# Design review: a minibinder against a bacterial ester cyclase

The surface that this binder covers on its target, a bacterial ester cyclase, centres on an exposed loop and the helix that follows it, bordered by a second loop and a short stretch of strand. The binder is a 90-residue helical protein that faces this surface with helices 1, 3 and 4. All structures and binding outcomes here are computed predictions, with no experimental measurement behind them.

Target sequence: MTRDRLAERYRAYIDCLNRQDWARLGDFVHDRVRYNDVQIGLDGYLRMLEGDFLAIPDLRFEIERLLVDPPGVACRLHFDCTPSGRLFGIPVNGQRVRFAENVFYEFEDERIAGVWSVIDKAAVAAQVQVAPPSS

Starting binder: SEEEEQRELEEQKKKLTKVLEEAKRLVDEDEELSEEEKEERRKYIAKWKKDLKEAKNFKEMEAVVAEMYAIGNEFGMQIYQIFKNMGPDN

Predicted complex (target, then binder):
């Protein structure tokens, strides 16, 4: 896969997530996908994504930085959203928060086979402490 | 190889078991859950730990993961959120 083709594929994957087009997820994600070194498989990957949208109803994945070196992709994702309850143990409870996720991907057969993700939960915690809900 | 695959399976089952152990700690420490709610969650954790121990291949492990992450309540979301934030050596 060329650099340009892989970049296009990754952007299509993000569009698929933002449309919640779960019937197409297997076109972008490998059956034996590993997430943070555990083979959770496509069904586990789907259930995590469904959970993400339940926890954050207005979730949108926005590509802030993209680096492509086949078969690898590194992406910084930006989120500007309103989690309805606790997020990563932090009582966000409907407050608007902004945070990043930094992710490395490995592609196999034009599908994501490995994902290594770090989410900036410290940024979420700092925003909740500064802007408590009004009484 | 089959030996390498089996070692990887056991390593990954250990990581998932650590997620469940952390979930149990959080359930035990929770000040908002009733004792009835805590007991129900402990039963799920115990079931999934048993299912992971008995899983013989990646297909069986993946089925347990899918059940653990099942959508429908706050507990399922807590499980996968612990998983998303735990490092290899939590």
């Amino acid at each position: 896969m060329t650099r340009d083709r892989l970049a296009e594929r990754y952007r299509a994957y993000i569009d698929c997530l933002n449309r919640q087009d779960w019937a197409r997820l297997g076109d972008f994600v490998h059956d034996r996908v590993r997430y943070n070194d555990v083979q959770i498989g496509l069904d586990g990957y789907l259930r995590m994504l469904e959970g993400d949208f339940l926890a954050i109803p207005d979730l949108r994945f926005e590509i802030e930085r993209l680096l492509v070196d086949p078969p690898g992709v590194a992406c910084r994702l930006h989120f500007d959203c309103t989690p309805s309850g606790r997020l990563f143990g932090i009582p966000v409870n409907g407050q608007r928060v902004r945070f990043a996720e930094n992710v490395f991907y490995e592609f196999e057969d034009e599908r994501i086979a490995g994902v290594w993700s770090v989410i900036d939960k410290a940024a979420v915690a700092a925003q909740v402490q500064v802007a408590p809900p009004s009484s | 190889s089959e030996e390498e695959e089996q070692r990887e399976l056991e390593e990954q089952k250990k990581k998932l078991t650590k997620v469940l152990e952390e979930a149990k700690r959080l359930v035990d420490e929770d000040e908002e859950l009733s004792e009835e709610e805590k007991e129900e969650r402990r039963k799920y954790i115990a079931k999934w730990k048993k299912d992971l121990k008995e899983a013989k291949n990646f297909k069986e492990m993946e089925a347990v993961v899918a059940e653990m992450y099942a959508i429908g309540n706050e507990f399922g979301m807590q499980i996968y959120q612990i998983f998303k934030n735990m490092g290899p050596d939590n």

Each mutant is made from the current lead and compared with it, beginning with the starting binder. Mutations are always in the binder, and target residues are labelled as such.

## 1. I71->M, Y80->K and P88->N

Predicted affinity falls with I71->M, Y80->K and P88->N, so the starting binder remains the current lead. Y80 on helix 4 lies against target M48, G51 and D52 and hydrogen-bonds to the backbone of the last two. Lysine keeps only the M48 contact. N88 gains a hydrogen bond to the backbone of target I119, while position 71 makes no stable contact. Losing the ring is a plausible cause, though it is not tested alone.

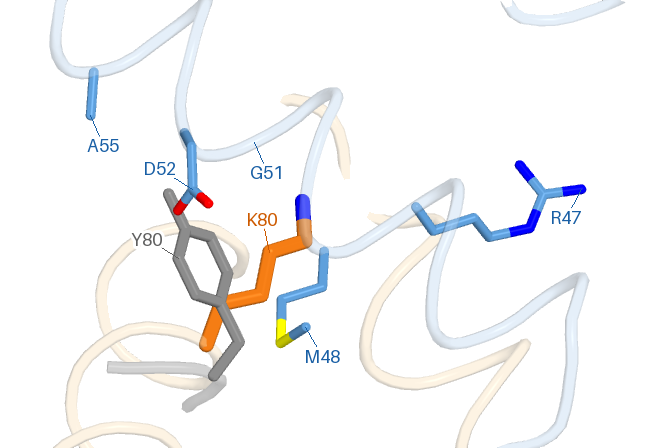
Y80->K beside target M48, G51 and D52, with the old side chain gray, the new one orange and target residues blue. In every panel, a dashed line is a polar contact in that particular model; some don't hold up in repeat predictions, and the text doesn't count them.

## 2. K15->R, Q81->R and K84->R

Together, K15->R, Q81->R and K84->R make predicted affinity fall sharply. On helix 4, Q81 rests on target L87 and F88 and bonds to the F88 backbone, whereas R81 meets only target R86. R84 keeps the salt bridge to target D52, but R15 on helix 1 trades its bridge to target D37 for a backbone hydrogen bond. Three bulky guanidinium groups may be hard to accommodate, although their effects cannot be separated.

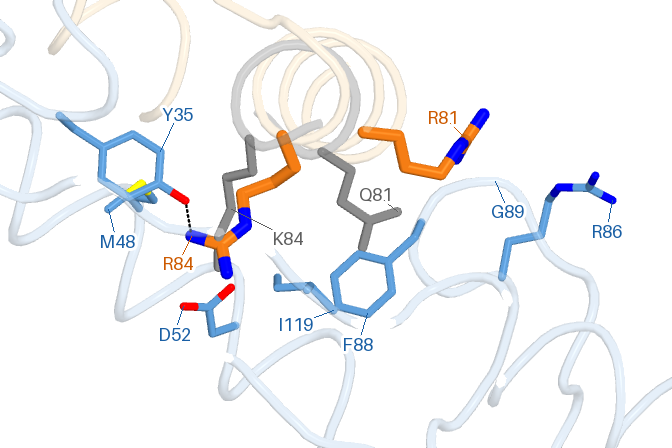
K84->R and Q81->R with target Y35, D52, R86 and F88.

## 3. Q12->Y, I71->H and F83->M

The mutant carrying Q12->Y, I71->H and F83->M shows a large fall in predicted affinity. F83 on helix 4 spans a hydrophobic patch formed by target Y35, V38, I40 and M48, of which methionine reaches only V38. On helix 1, Y12 bonds to target R34 in place of the target Q39 backbone. Position 71 stays clear of the interface, so the other two mutations are the likelier causes.

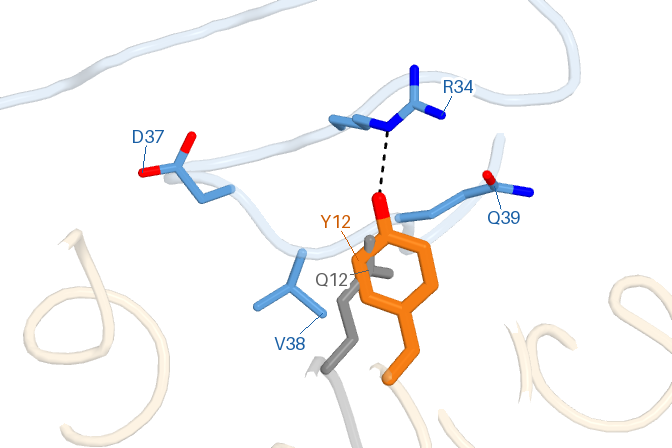
Q12->Y near target R34, V38 and Q39.

## 4. E62->Y

With E62->Y alone, predicted affinity falls steeply. E62 on helix 3 hydrogen-bonds to target Q39 and lies along the target loop from Q39 to G41. The tyrosine cannot be placed reliably, so its contacts are unknown. A large, rigid ring probably fits poorly where the slimmer glutamate follows the loop.

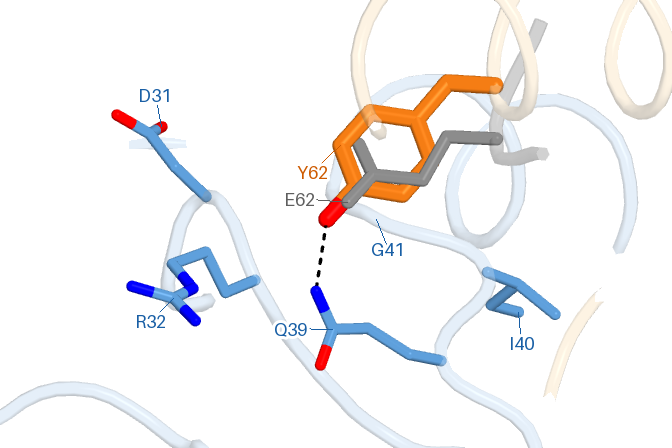
E62->Y alongside target Q39, I40 and G41.

## 5. F83->L

F83->L brings a fall in predicted affinity. Of the four target residues under the phenylalanine, leucine retains only Y35, and a new backbone hydrogen bond to target N36 does not compensate. This single mutation suggests that hydrophobicity is not enough here: the broad ring seems needed to reach across the patch.

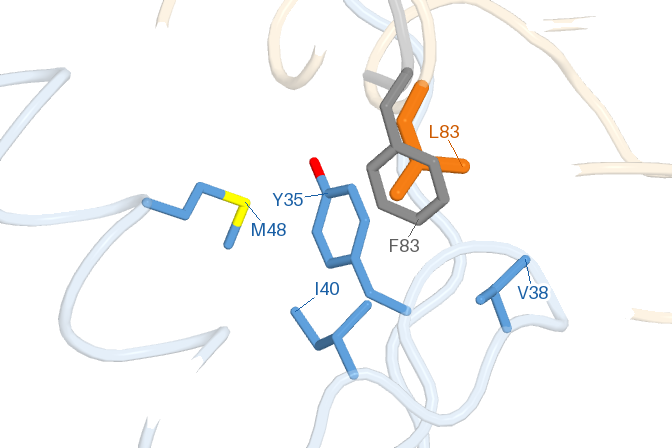
F83->L among target Y35, V38, I40 and M48.

## 6. I71->T and K84->A

Predicted affinity falls when I71->T is paired with K84->A. K84 on helix 4 lays its aliphatic stem on target Y35 and M48 and ends in a salt bridge with target D52. Alanine is too short for either role and only grazes the surface. Since position 71 has no lasting contact in either form, the truncated lysine is the probable cause.

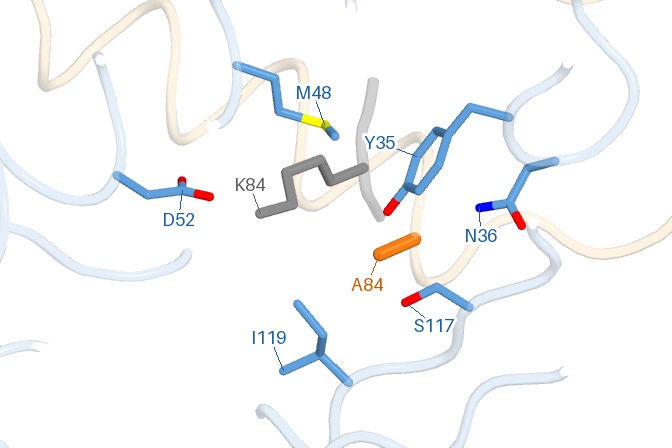
K84->A with target Y35, M48 and D52.

## 7. M61->T, F83->I and K84->H

Combining M61->T, F83->I and K84->H produces a steep fall in predicted affinity. T61 on helix 3 loses the contact with target Q39, and I83 holds only target V38. H84 hydrogen-bonds to target Y35 and S117 and lies against the strand, but gives up target M48 and D52. The new strand contacts apparently cannot repay the combined losses.

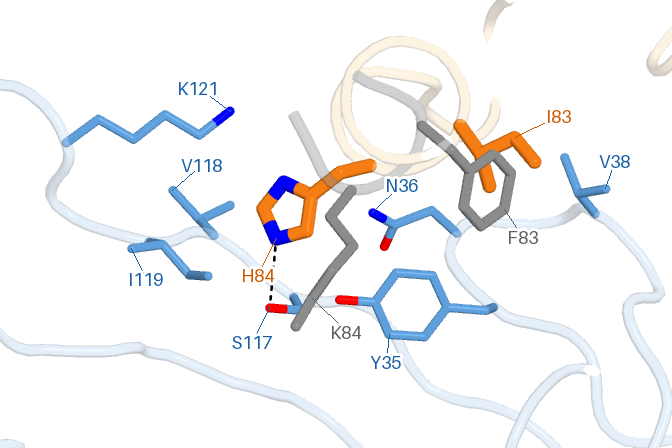
K84->H and F83->I beside target Y35, V38, S117 and I119.

## 8. E11->R

Predicted affinity rises with E11->R, and this mutant becomes the current lead. Neither side chain at this helix 1 position touches the target consistently, so direct contacts do not explain the result. Reversing the charge may ease longer-range repulsion from target D37. Elsewhere, P88 in the binder's tail settles against target N36, W116 and V118.

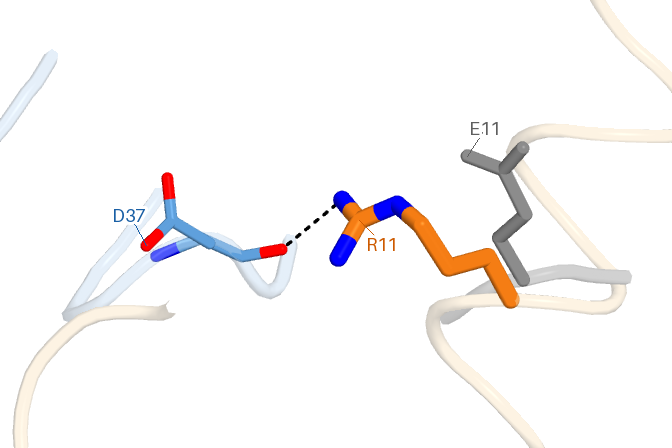
E11->R and target D37.

## 9. M77->N and Q81->L

Adding M77->N and Q81->L to the current lead, which now carries R11, makes predicted affinity fall sharply. M77, in the loop before helix 4, covers target L54 and A55, which the shorter, polar asparagine leaves behind. L81 still meets target F88 but loses both the backbone hydrogen bond and target L87. Either loss could contribute.

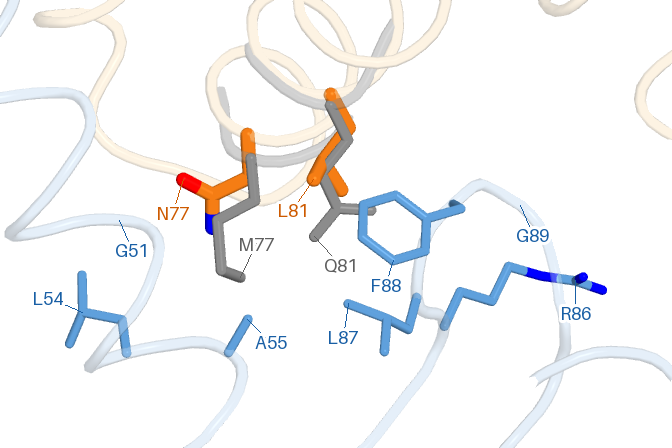
Q81->L and M77->N with target L54, A55, L87 and F88.

## 10. Q81->W

Q81->W leaves predicted affinity about level and is not kept. The indole spreads along the target loop from R86 to G89 but lacks glutamine's hydrogen bond to its backbone. Binder M77 also comes away from target L54 and A55. Wider packing may roughly balance these losses.

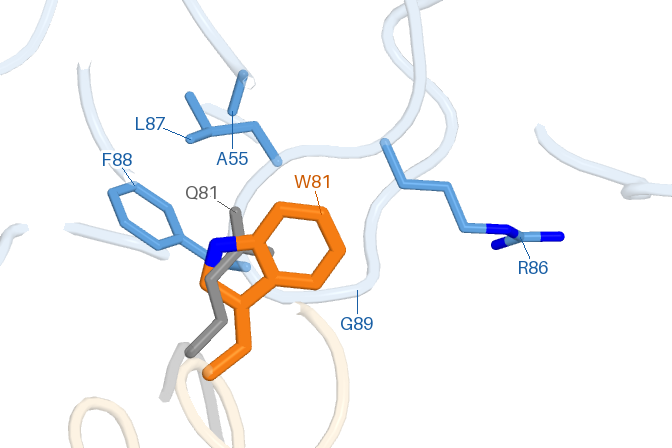
Q81->W beside target R86, L87, F88 and G89.

## 11. K15->R and N85->D

With K15->R and N85->D, predicted affinity is essentially unchanged, and the current lead stands. R15 stays on target V38 but drops the hydrogen bond that lysine now makes to the target N36 backbone. On helix 4, D85 turns a hydrogen bond with target K121 into a salt bridge. A gain and a loss may cancel, or both mutations may matter little.

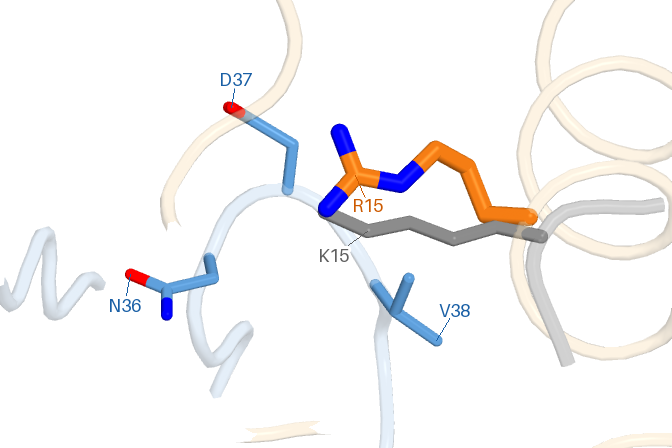
K15->R near target N36, D37 and V38.

## 12. A70->S and N85->D

The pair A70->S and N85->D gives a rise in predicted affinity, and both join R11 in the current lead. D85 again pairs with the positive charge of target K121, while S70 on helix 3 only brushes target R47, where alanine sat more closely. The salt bridge is the more convincing explanation, and would imply that R15 offset it in mutant 11. Neither mutation is isolated, however.

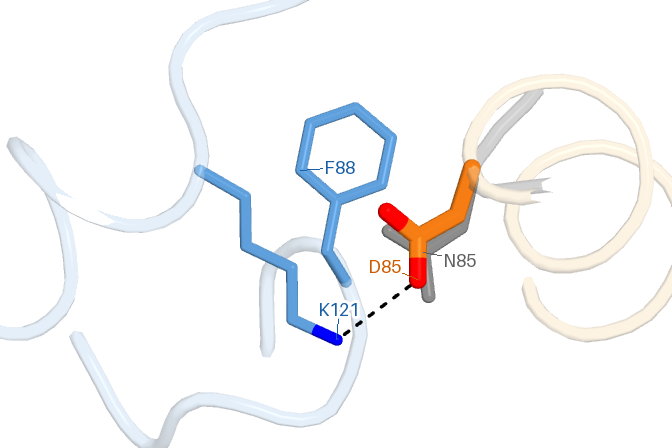
N85->D with target F88 and K121.

## 13. K59->E, M61->R and D85->A

A large fall in predicted affinity follows K59->E, M61->R and D85->A. A85 touches target F88 but cannot form the salt bridge to target K121. R61 replaces packing against target Q39 with a hydrogen bond to its backbone, and nearby binder residues F58 and E62 each lose contact with part of that loop. Position 59 lies off the interface. The missing charge pair and the loosened helix 3 may both matter.

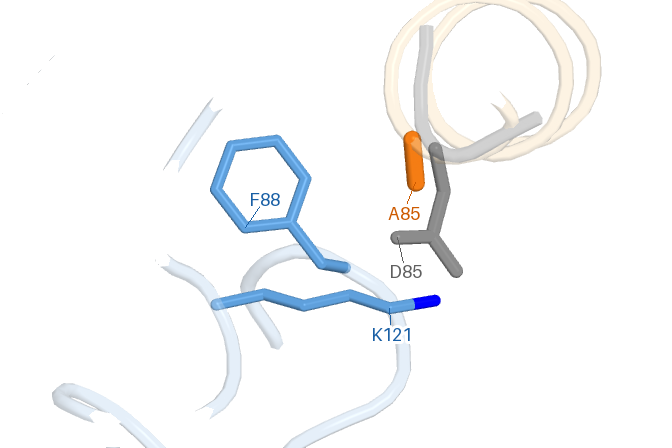
D85->A beside target F88 and K121.

## 14. Y69->F, S70->A and Y80->H

With Y69->F, S70->A and Y80->H, predicted affinity rises, making this the current lead. F69 on helix 3 covers target G44, R47 and M48 as tyrosine did, so the hydroxyl appears dispensable. The restored A70 again sits against target R47. H80 keeps a ring on target M48 and G51 and bonds to both the side chain and backbone of target D52, unlike the lysine of mutant 1. The contacts do not single out a source for the gain.

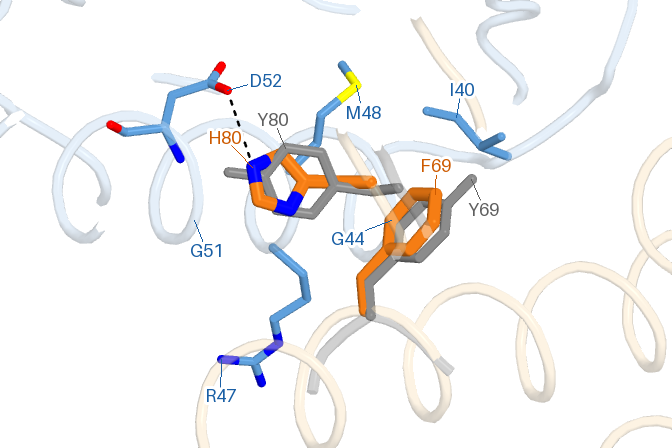
Y80->H and Y69->F along target G44, R47, M48, G51 and D52.

## 15. K15->S

For K15->S, predicted affinity falls. Lysine reaches across target V38 to the backbone of target N36, whereas serine scarcely reaches V38. The binder's tail also shifts, with P88 leaving target V118 and D89 losing its backbone hydrogen bond to target D37. Side-chain length seems to help helix 1 hold this loop.

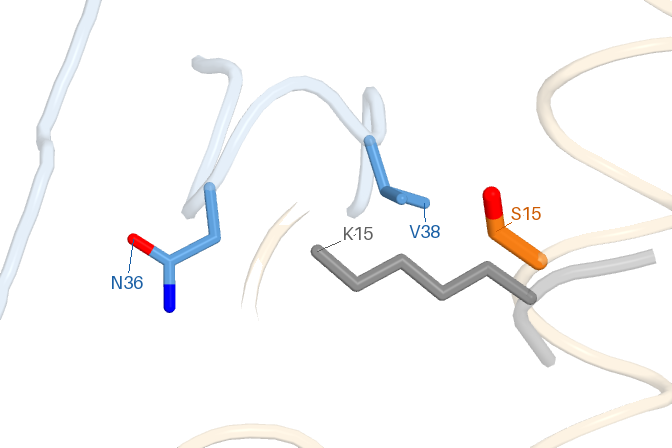
K15->S next to target N36 and V38.

## 16. K84->Y

Predicted affinity holds roughly steady with K84->Y, and the current lead keeps its lysine. Tyrosine preserves the packing against target Y35, M48 and I119, adds target F88, and replaces the salt bridge to target D52 with a hydrogen bond. Positive charge therefore seems optional when a long side chain supplies both a nonpolar body and a polar tip.

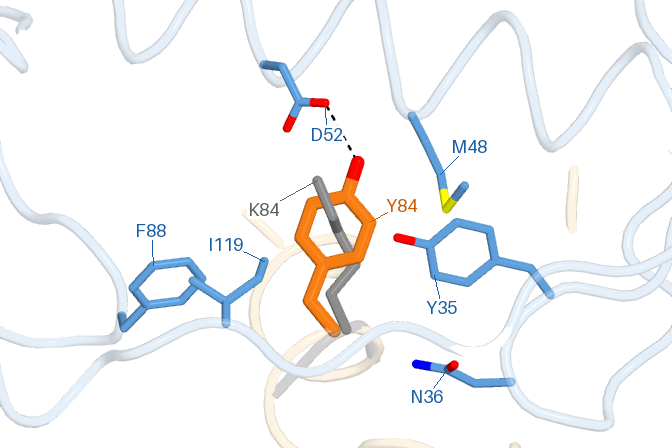
K84->Y among target Y35, M48, D52, F88 and I119.

## 17. Q12->R, A66->W and Q81->I

Introducing Q12->R, A66->W and Q81->I makes predicted affinity fall. R12 brings a positive charge close to target R34, and the salt bridge from binder E8 to that arginine disappears. I81, like leucine earlier, keeps only the packing against target F88. W66 on helix 3 extends from target D43 to R47, but any benefit is presumably outweighed by the repulsion or the reduced loop contact.

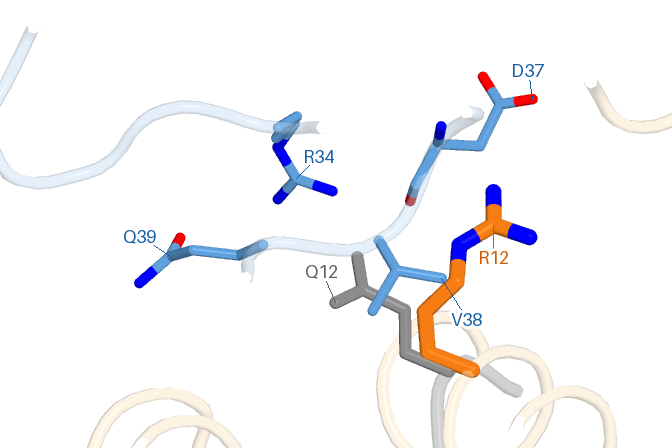
Q12->R with target R34, D37, V38 and Q39.

## 18. E62->N, P88->S and D89->F

Predicted affinity falls heavily with E62->N, P88->S and D89->F. The shorter N62 only skims target Q39, I40 and G41. S88 bonds to the backbone of target S117 but gives up proline's packing on the strand, and F89 finds no stable partner. Mutant 4 makes the loss of E62 a reasonable suspect, although the tail mutations may contribute.

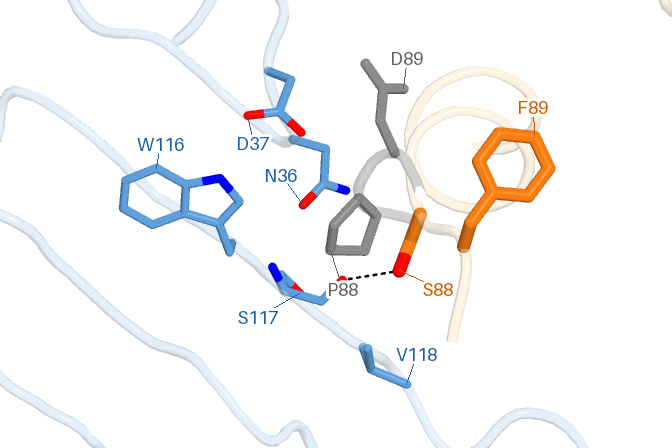
P88->S and D89->F near target N36, D37, W116, S117 and V118.

## The final design and what the target wants

Mutant 14 ranks best overall, with a confidently modelled interface and predicted affinity far above that of the starting binder. It differs from the start by E11->R, Y69->F, Y80->H and N85->D, position 70 having returned to alanine.

Final sequence: SEEEEQRELERQKKKLTKVLEEAKRLVDEDEELSEEEKEERRKYIAKWKKDLKEAKNFKEMEAVVAEMFAIGNEFGMQIHQIFKDMGPDN

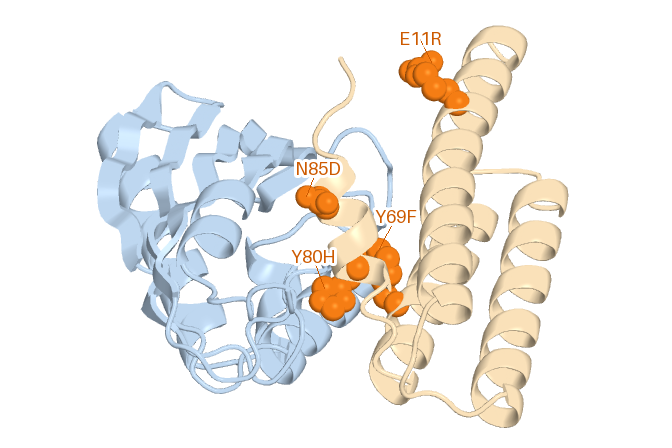
The final complex, with the target pale blue, the binder pale orange and side chains that differ from the start as orange spheres.

On helix 4, the predictions favor phenylalanine at 83 over target Y35, V38 and I40, and a hydrogen-bonding ring at 80 against target M48, G51 and D52. Position 84 suits lysine or tyrosine, each able to cross the hydrophobic patch and reach target D52. Aspartate at 85 complements target K121, and glutamine or tryptophan at 81 covers both target L87 and F88.

On helix 3, they favor glutamate at 62 along target Q39 to G41, supported by nonpolar residues at 61 and 65 and an aromatic ring at 69. On helix 1, they favor arginine at 11, glutamine at 12 and lysine at 15, with E8 left free to pair with target R34.

The clearest things to avoid, judged by single mutations, are tyrosine at 62, leucine at 83 and serine at 15. With less certainty, because they come in combination, the predictions also disfavor positive charge at 12 or 80, short side chains at 84, aliphatic residues or arginine at 81, and the loss of binder M61, M77, D85 or P88.